# Minibinder design against an IrrE N-terminal-like domain-containing protein

The target was an IrrE N-terminal-like domain-containing protein from unclassified Caudoviricetes.

Target sequence: MVKSEIKDTLKEHNISICFFDGNELNREGFFVPSLDTVFVNNLLPEKDFDRVILHELGHIKHSKYSYDFLSTKLENEANRFMIKKLLNQYLEKIDIAEFNIVQFAKANKLNTLCDEAMIQDELKKILSK

Starting binder sequence: MIDLKEEIEILRFLLRSWARAIVYYEKYKAGSPSGRATLAWLKASYDEAEAALPRVIAEYEAQ

Here is the predicted structure of the unmutated complex.
Amino acid sequence: MVKSEIKDTLKEHNISICFFDGNELNREGFFVPSLDTVFVNNLLPEKDFDRVILHELGHIKHSKYSYDFLSTKLENEANRFMIKKLLNQYLEKIDIAEFNIVQFAKANKLNTLCDEAMIQDELKKILSK
Amino acid sequence: MIDLKEEIEILRFLLRSWARAIVYYEKYKAGSPSGRATLAWLKASYDEAEAALPRVIAEYEAQ
Repeated sequence: MVKSEIKDTLKEHNISICFFDGNELNREGFFVPSLDTVFVNNLLPEKDFDRVILHELGHIKHSKYSYDFLSTKLENEANRFMIKKLLNQYLEKIDIAEFNIVQFAKANKLNTLCDEAMIQDELKKILSK
Repeated sequence: MIDLKEEIEILRFLLRSWARAIVYYEKYKAGSPSGRATLAWLKASYDEAEAALPRVIAEYEAQ
């Protein structure tokens, strides 16, 4: 249920998730409207990620300014394009049955810089061809 | 929710953080396809924030 609400809101508003280095900024998370991105502190326990993301998304869903953020979604298409190319290259090397998103992110040094939801979305597109 | 003044400070933080990561990746990680892909992502992210900053500043100052 919680993850479903996150995915629904991300898709509806084309919002990205990104992690930041918690050693450099002492905040749990925040939404940057000009980037259409929720940033999450990478030092948080994994059990806290959904709570922090949902909190920031709650502000977006109730804000009239969320409509304005849809206009910047084209700026995120380059990131999706990069992820798509990395996935295609990676899947040429390994059996799809052995694919693991955590291993993919680690192998490409994306585990603190990359939106896992975006990776999953692009993977689904590749596999549904 | 952050206000415009706070958004400006956060954008400046992101620019500094990503600039350091870009320098590191250009120097130590650009020898591999995965390192180059991450570098391209970092540069795209930096460019987006760099373009956004003056727009947010202008919006803040217009109030």

All structures and outcomes here were computed, and none was confirmed by experiment.

## 1. E to K at position 6

Our calculations indicated that E to K at position 6 strongly disfavored complex formation. In the binder's first helix, E6 had formed a salt bridge with target R27. The lysine variant could not be placed reliably, probably because the edit turned that attraction into repulsion between positive charges. The starting binder remained the working design.

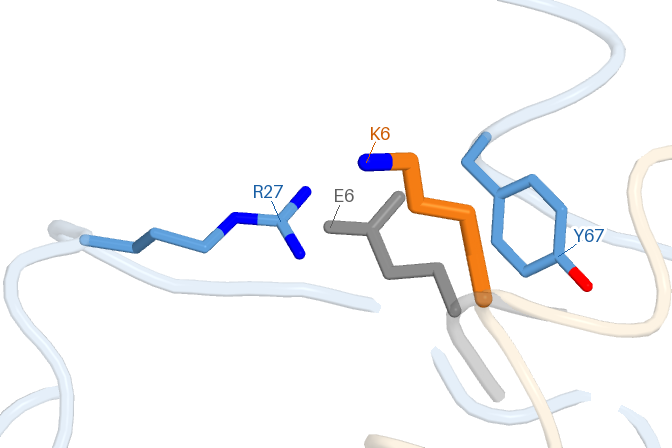
E to K at position 6 near target R27 and Y67, with the old side chain gray, the new one orange and target residues blue. In every panel, a dashed line is a polar contact in that particular model; some don't hold up in repeat predictions, and the text doesn't count them.

## 2. E to D at position 48

Against the target, the form with E to D at position 48 was predicted to perform on a par with the working design. E48, in the binder's second helix, had rested against target L35, which the shorter aspartate only grazed. That contact apparently contributed little. The edit was not kept.

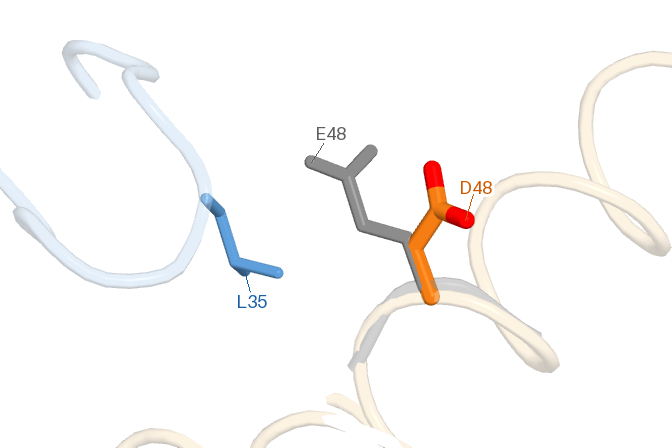
E to D at position 48, with target L35.

## 3. W to V at position 41

According to the structural model, W to V at position 41 decreased binding. The second-helix tryptophan had lain against C18 on a target strand. Valine is also hydrophobic but may have been too small to cover that surface, although the variant's placement was too uncertain to tell. W41 stayed.

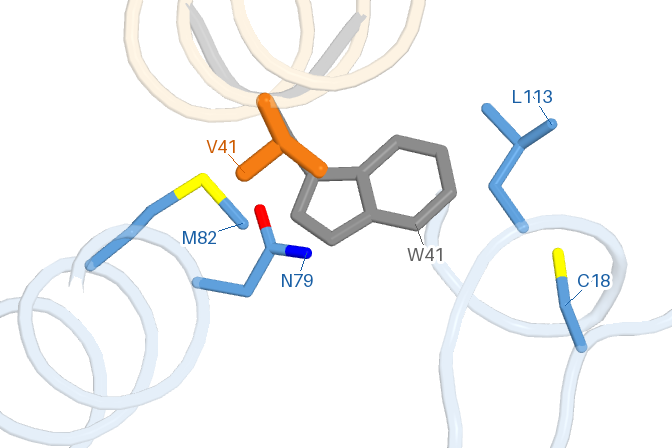
W to V at position 41, with target C18, N79, M82 and L113.

## 4. M to E at position 1

Our calculations indicated that M to E at position 1 disfavored complex formation. M1, at the tip of the binder's N-terminal loop, had touched H59 on a target helix. With glutamate there was no dependable model of the complex, perhaps because a charged side chain suited this spot less well than a neutral one. The edit was dropped.

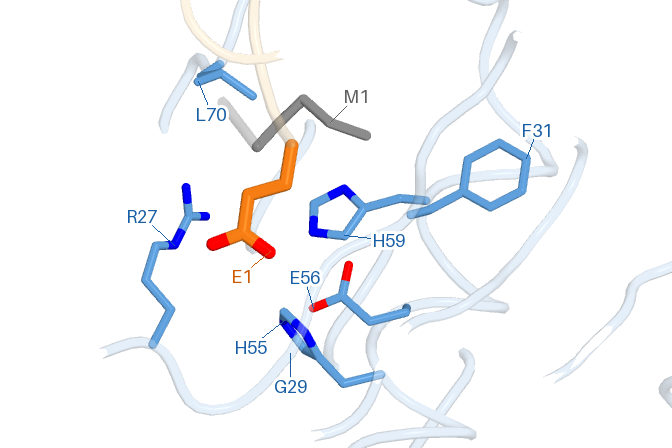
M to E at position 1, with target residues including R27, H55, E56 and H59.

## 5. M to G at position 1

The form with M to G at position 1 was predicted to perform far better against the target than the working design. Where methionine had simply leaned on target H59, the glycine backbone hydrogen-bonded to target H59, Y67 and E75. Binder L4 also gained contact with target K64 and Y65, and binder E7 formed a salt bridge with K64. Removing the side chain probably let the end of the chain settle closer to these polar groups. This became the working design.

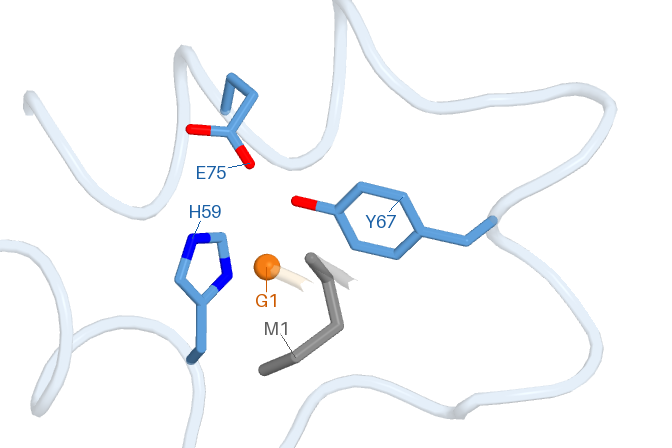
M to G at position 1, with target H59, Y67 and E75.

## 6. V to H at position 56

According to the structural model, V to H at position 56 sharply decreased binding. V56, in the binder's second helix, had only brushed target S34. Histidine lay against target K64 and hydrogen-bonded to it, but binder I2 and E7 lost contact with target P33, and binder L4 with target Y65. The larger ring may have nudged the N-terminal segment out of place, costing more than the new bond supplied. V56 was retained.

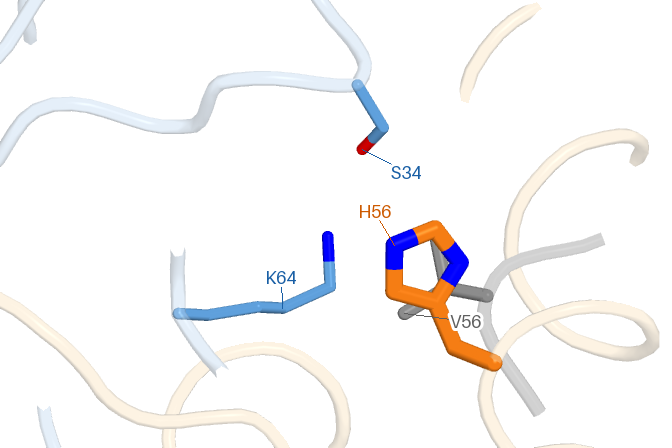
V to H at position 56, with target S34 and K64.

## 7. G to D at position 1

Our calculations indicated that G to D at position 1 strongly disfavored complex formation. Glycine had offered its backbone to target H59, Y67 and E75, whereas the aspartate variant had no trustworthy placement. A side chain probably obstructed that close approach, and a negative charge near E75 may have added to the cost. G1 stayed.

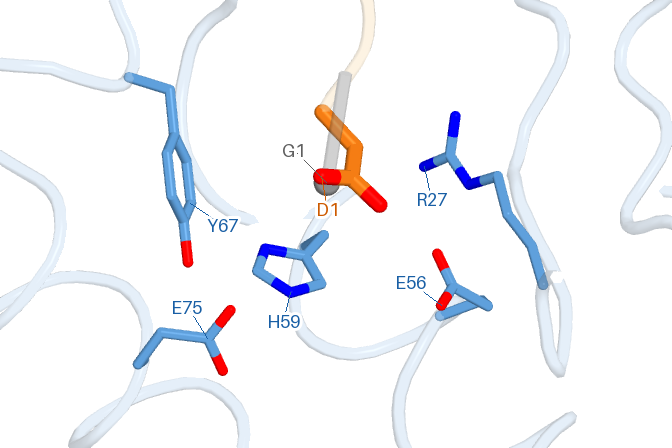
G to D at position 1, with target R27, E56, H59, Y67 and E75.

## 8. D to T at position 3

Against the target, the form with D to T at position 3 was predicted to perform better than the working design. D3, in the binder's N-terminal loop, had sat close to the like charge of target D68. Neutral threonine nestled against target Y67 and D68, presumably relieving the repulsion. Binder E59 also gained a hydrogen bond and close contact with target Y65, while binder I2 let go of target P33. The edit joined G1 in the working design.

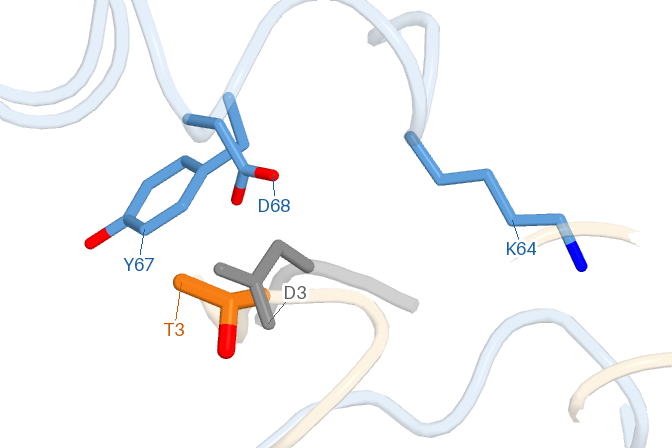
D to T at position 3, with target K64, Y67 and D68.

## 9. E to D at position 7

According to the structural model, E to D at position 7 greatly decreased binding. From the binder's first helix, E7 had lain against target V32 and P33, hydrogen-bonded to the backbone and side chain of S34, and formed a salt bridge with K64. The aspartate variant gave no reliable complex. It kept the charge but was a methylene shorter, which suggested that reach mattered here. The edit was discarded.

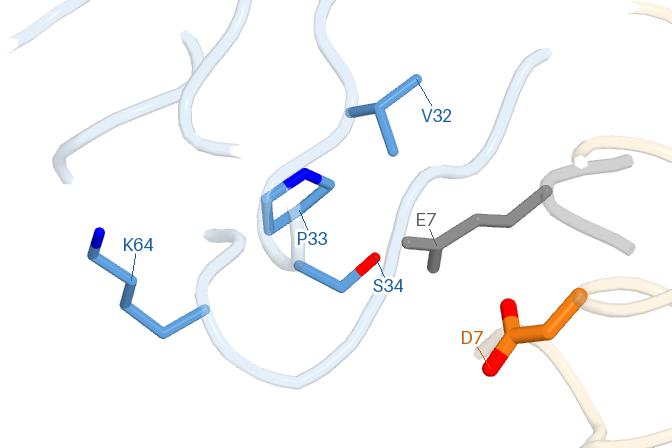
E to D at position 7, with target V32, P33, S34 and K64.

## 10. I to K at position 10

Our calculations indicated that I to K at position 10 strongly disfavored complex formation. I10, in the binder's first helix, had rested on F30 of a target strand. With lysine, the binder's position became uncertain, plausibly because a charged group was a poor substitute for a branched hydrocarbon against that aromatic ring. I10 was retained.

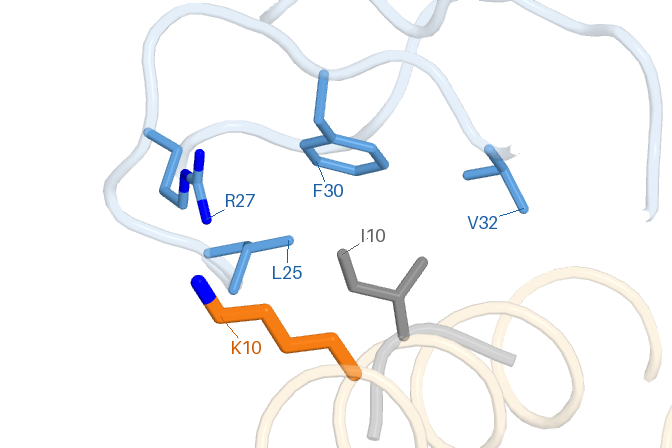
I to K at position 10, with target L25, R27, F30 and V32.

## 11. L to V at position 11

The form with L to V at position 11 was predicted to perform about as well against the target as the working design. The first-helix leucine had contacted target L35, while valine made only glancing contact with target V32 and S34. The position seemed to tolerate a smaller hydrophobic residue. The working design kept L11.

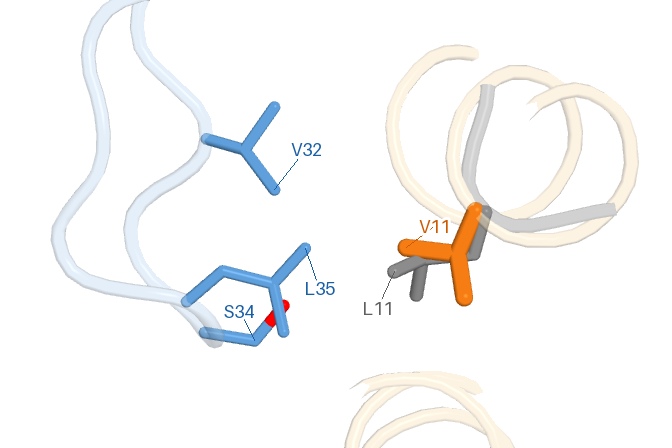
L to V at position 11, with target V32, S34 and L35.

## 12. G to K at position 1

According to the structural model, G to K at position 1 sharply decreased binding. In the working design, the G1 backbone had hydrogen-bonded to target R27 as well as H59, Y67 and E75. Lysine lay against H59 and Y67 without those bonds. Since neutral, acidic and basic side chains had all fared worse than glycine, the likeliest explanation was that a side chain kept the backbone from its partners. The edit was dropped.

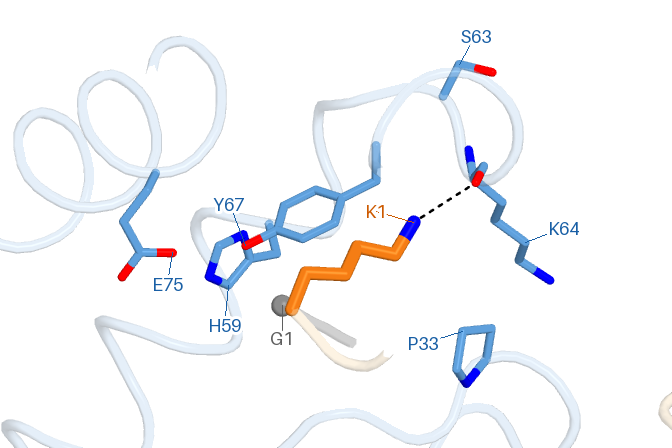
G to K at position 1, with target residues including H59, Y67 and E75.

## 13. E to K at position 7

Our calculations indicated that E to K at position 7 strongly disfavored complex formation. Glutamate had accepted hydrogen bonds from target S34 and paired with target K64, and the lysine variant found no clear binding arrangement. Lysine had ample length, but it could not accept those bonds and would probably have repelled K64. E7 stayed.

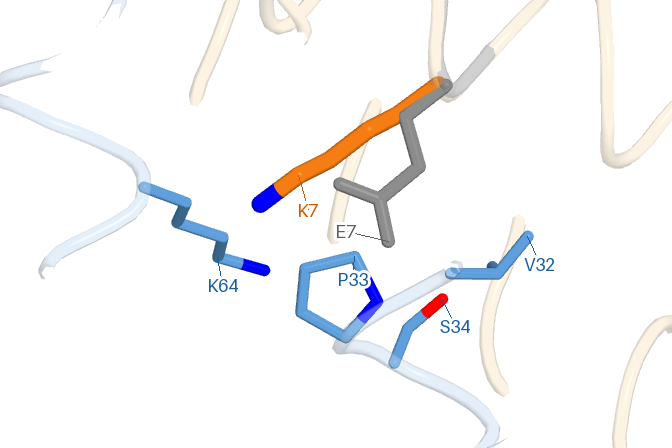
E to K at position 7, with target V32, P33, S34 and K64.

## 14. L to I at position 14

Against the target, the form with L to I at position 14 was predicted to perform on a par with the working design. Both residues reached from the binder's first helix to F39 on a target strand, and binder A49 gained a contact with target L35 without evident benefit. Hydrophobic bulk seemed to matter more than where the side chain branched. The edit was not carried forward.

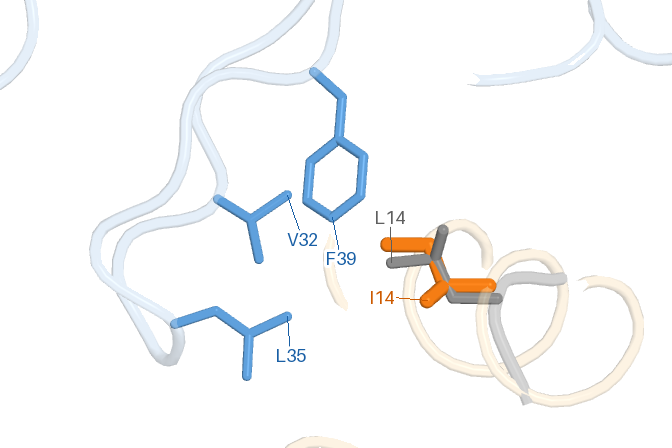
L to I at position 14, with target V32, L35 and F39.

## 15. E to M at position 7

According to the structural model, E to M at position 7 greatly decreased binding, and the resulting complex was poorly defined. Methionine might have matched glutamate's nonpolar contact with target V32 and P33, but it lacked a carboxylate for target S34 and K64. Together with the aspartate and lysine results, this implied that the site needed both length and negative charge. E7 was retained.

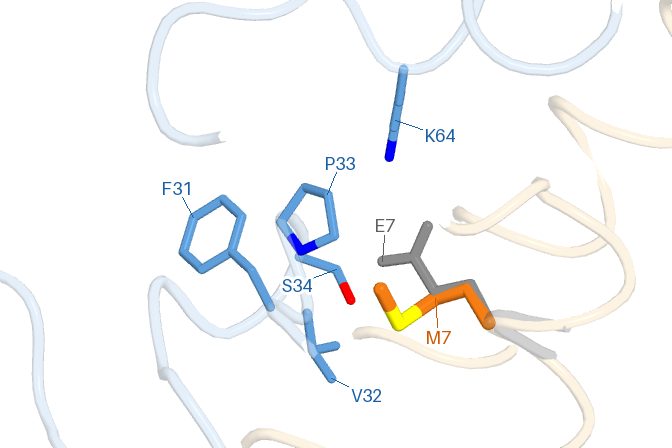
E to M at position 7, with target F31, V32, P33, S34 and K64.

## 16. I to G at position 2

Our calculations indicated that I to G at position 2 strongly disfavored complex formation. I2, in the binder's N-terminal loop, had sat against V32 on a target strand. The glycine variant could not be positioned with confidence. It probably lost a hydrophobic anchor and may also have left the loop too flexible next to G1. The edit was discarded.

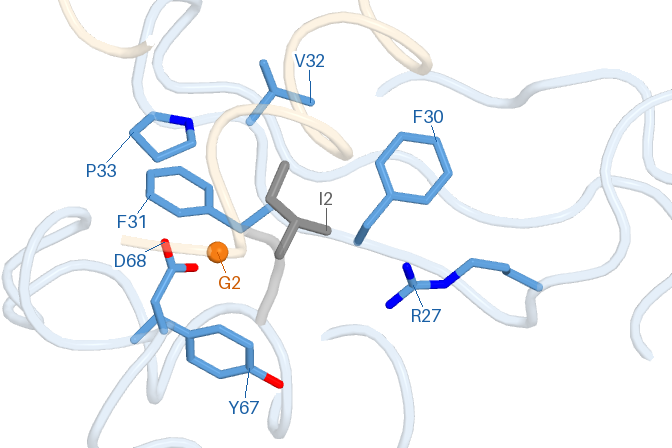
I to G at position 2, with target residues including F30, V32 and P33.

## Final design and the target's preferences

The best design overall carried M to G at position 1 and D to T at position 3. It was predicted to bind far better than the starting binder, with a confidently modelled interface.

Final binder sequence: GITLKEEIEILRFLLRSWARAIVYYEKYKAGSPSGRATLAWLKASYDEAEAALPRVIAEYEAQ

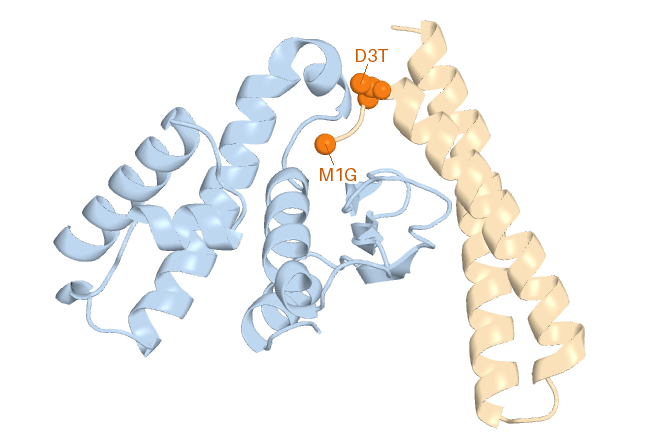
The final complex, with the target pale blue, the binder pale orange and the side chains that differ from the start as orange spheres.

At the binder's N-terminus, the predictions favored glycine at position 1, with its backbone free to bond to target R27, H59, Y67 and E75. They favored hydrophobic isoleucine at position 2 against target V32, and neutral threonine over aspartate at position 3 beside target D68. Along the first helix they favored glutamate at position 6 for target R27, and glutamate specifically at position 7 for target S34 and K64.

The modelled hydrophobic contacts depended on binder I10 against target F30 and on bulky W41 against target C18. Conservative edits were tolerated at binder positions 11, 14 and 48. Binder L4, F13, W18, R20, E59 and Q63 also contacted the target, but their importance was not tested.

The predictions argued against a side chain at binder position 1, lysine at 6, 7 or 10, and a shortened or uncharged residue at 7. They also disfavored trimming I2 or W41, and enlarging V56 to histidine, whose new hydrogen bond came with lost contacts elsewhere.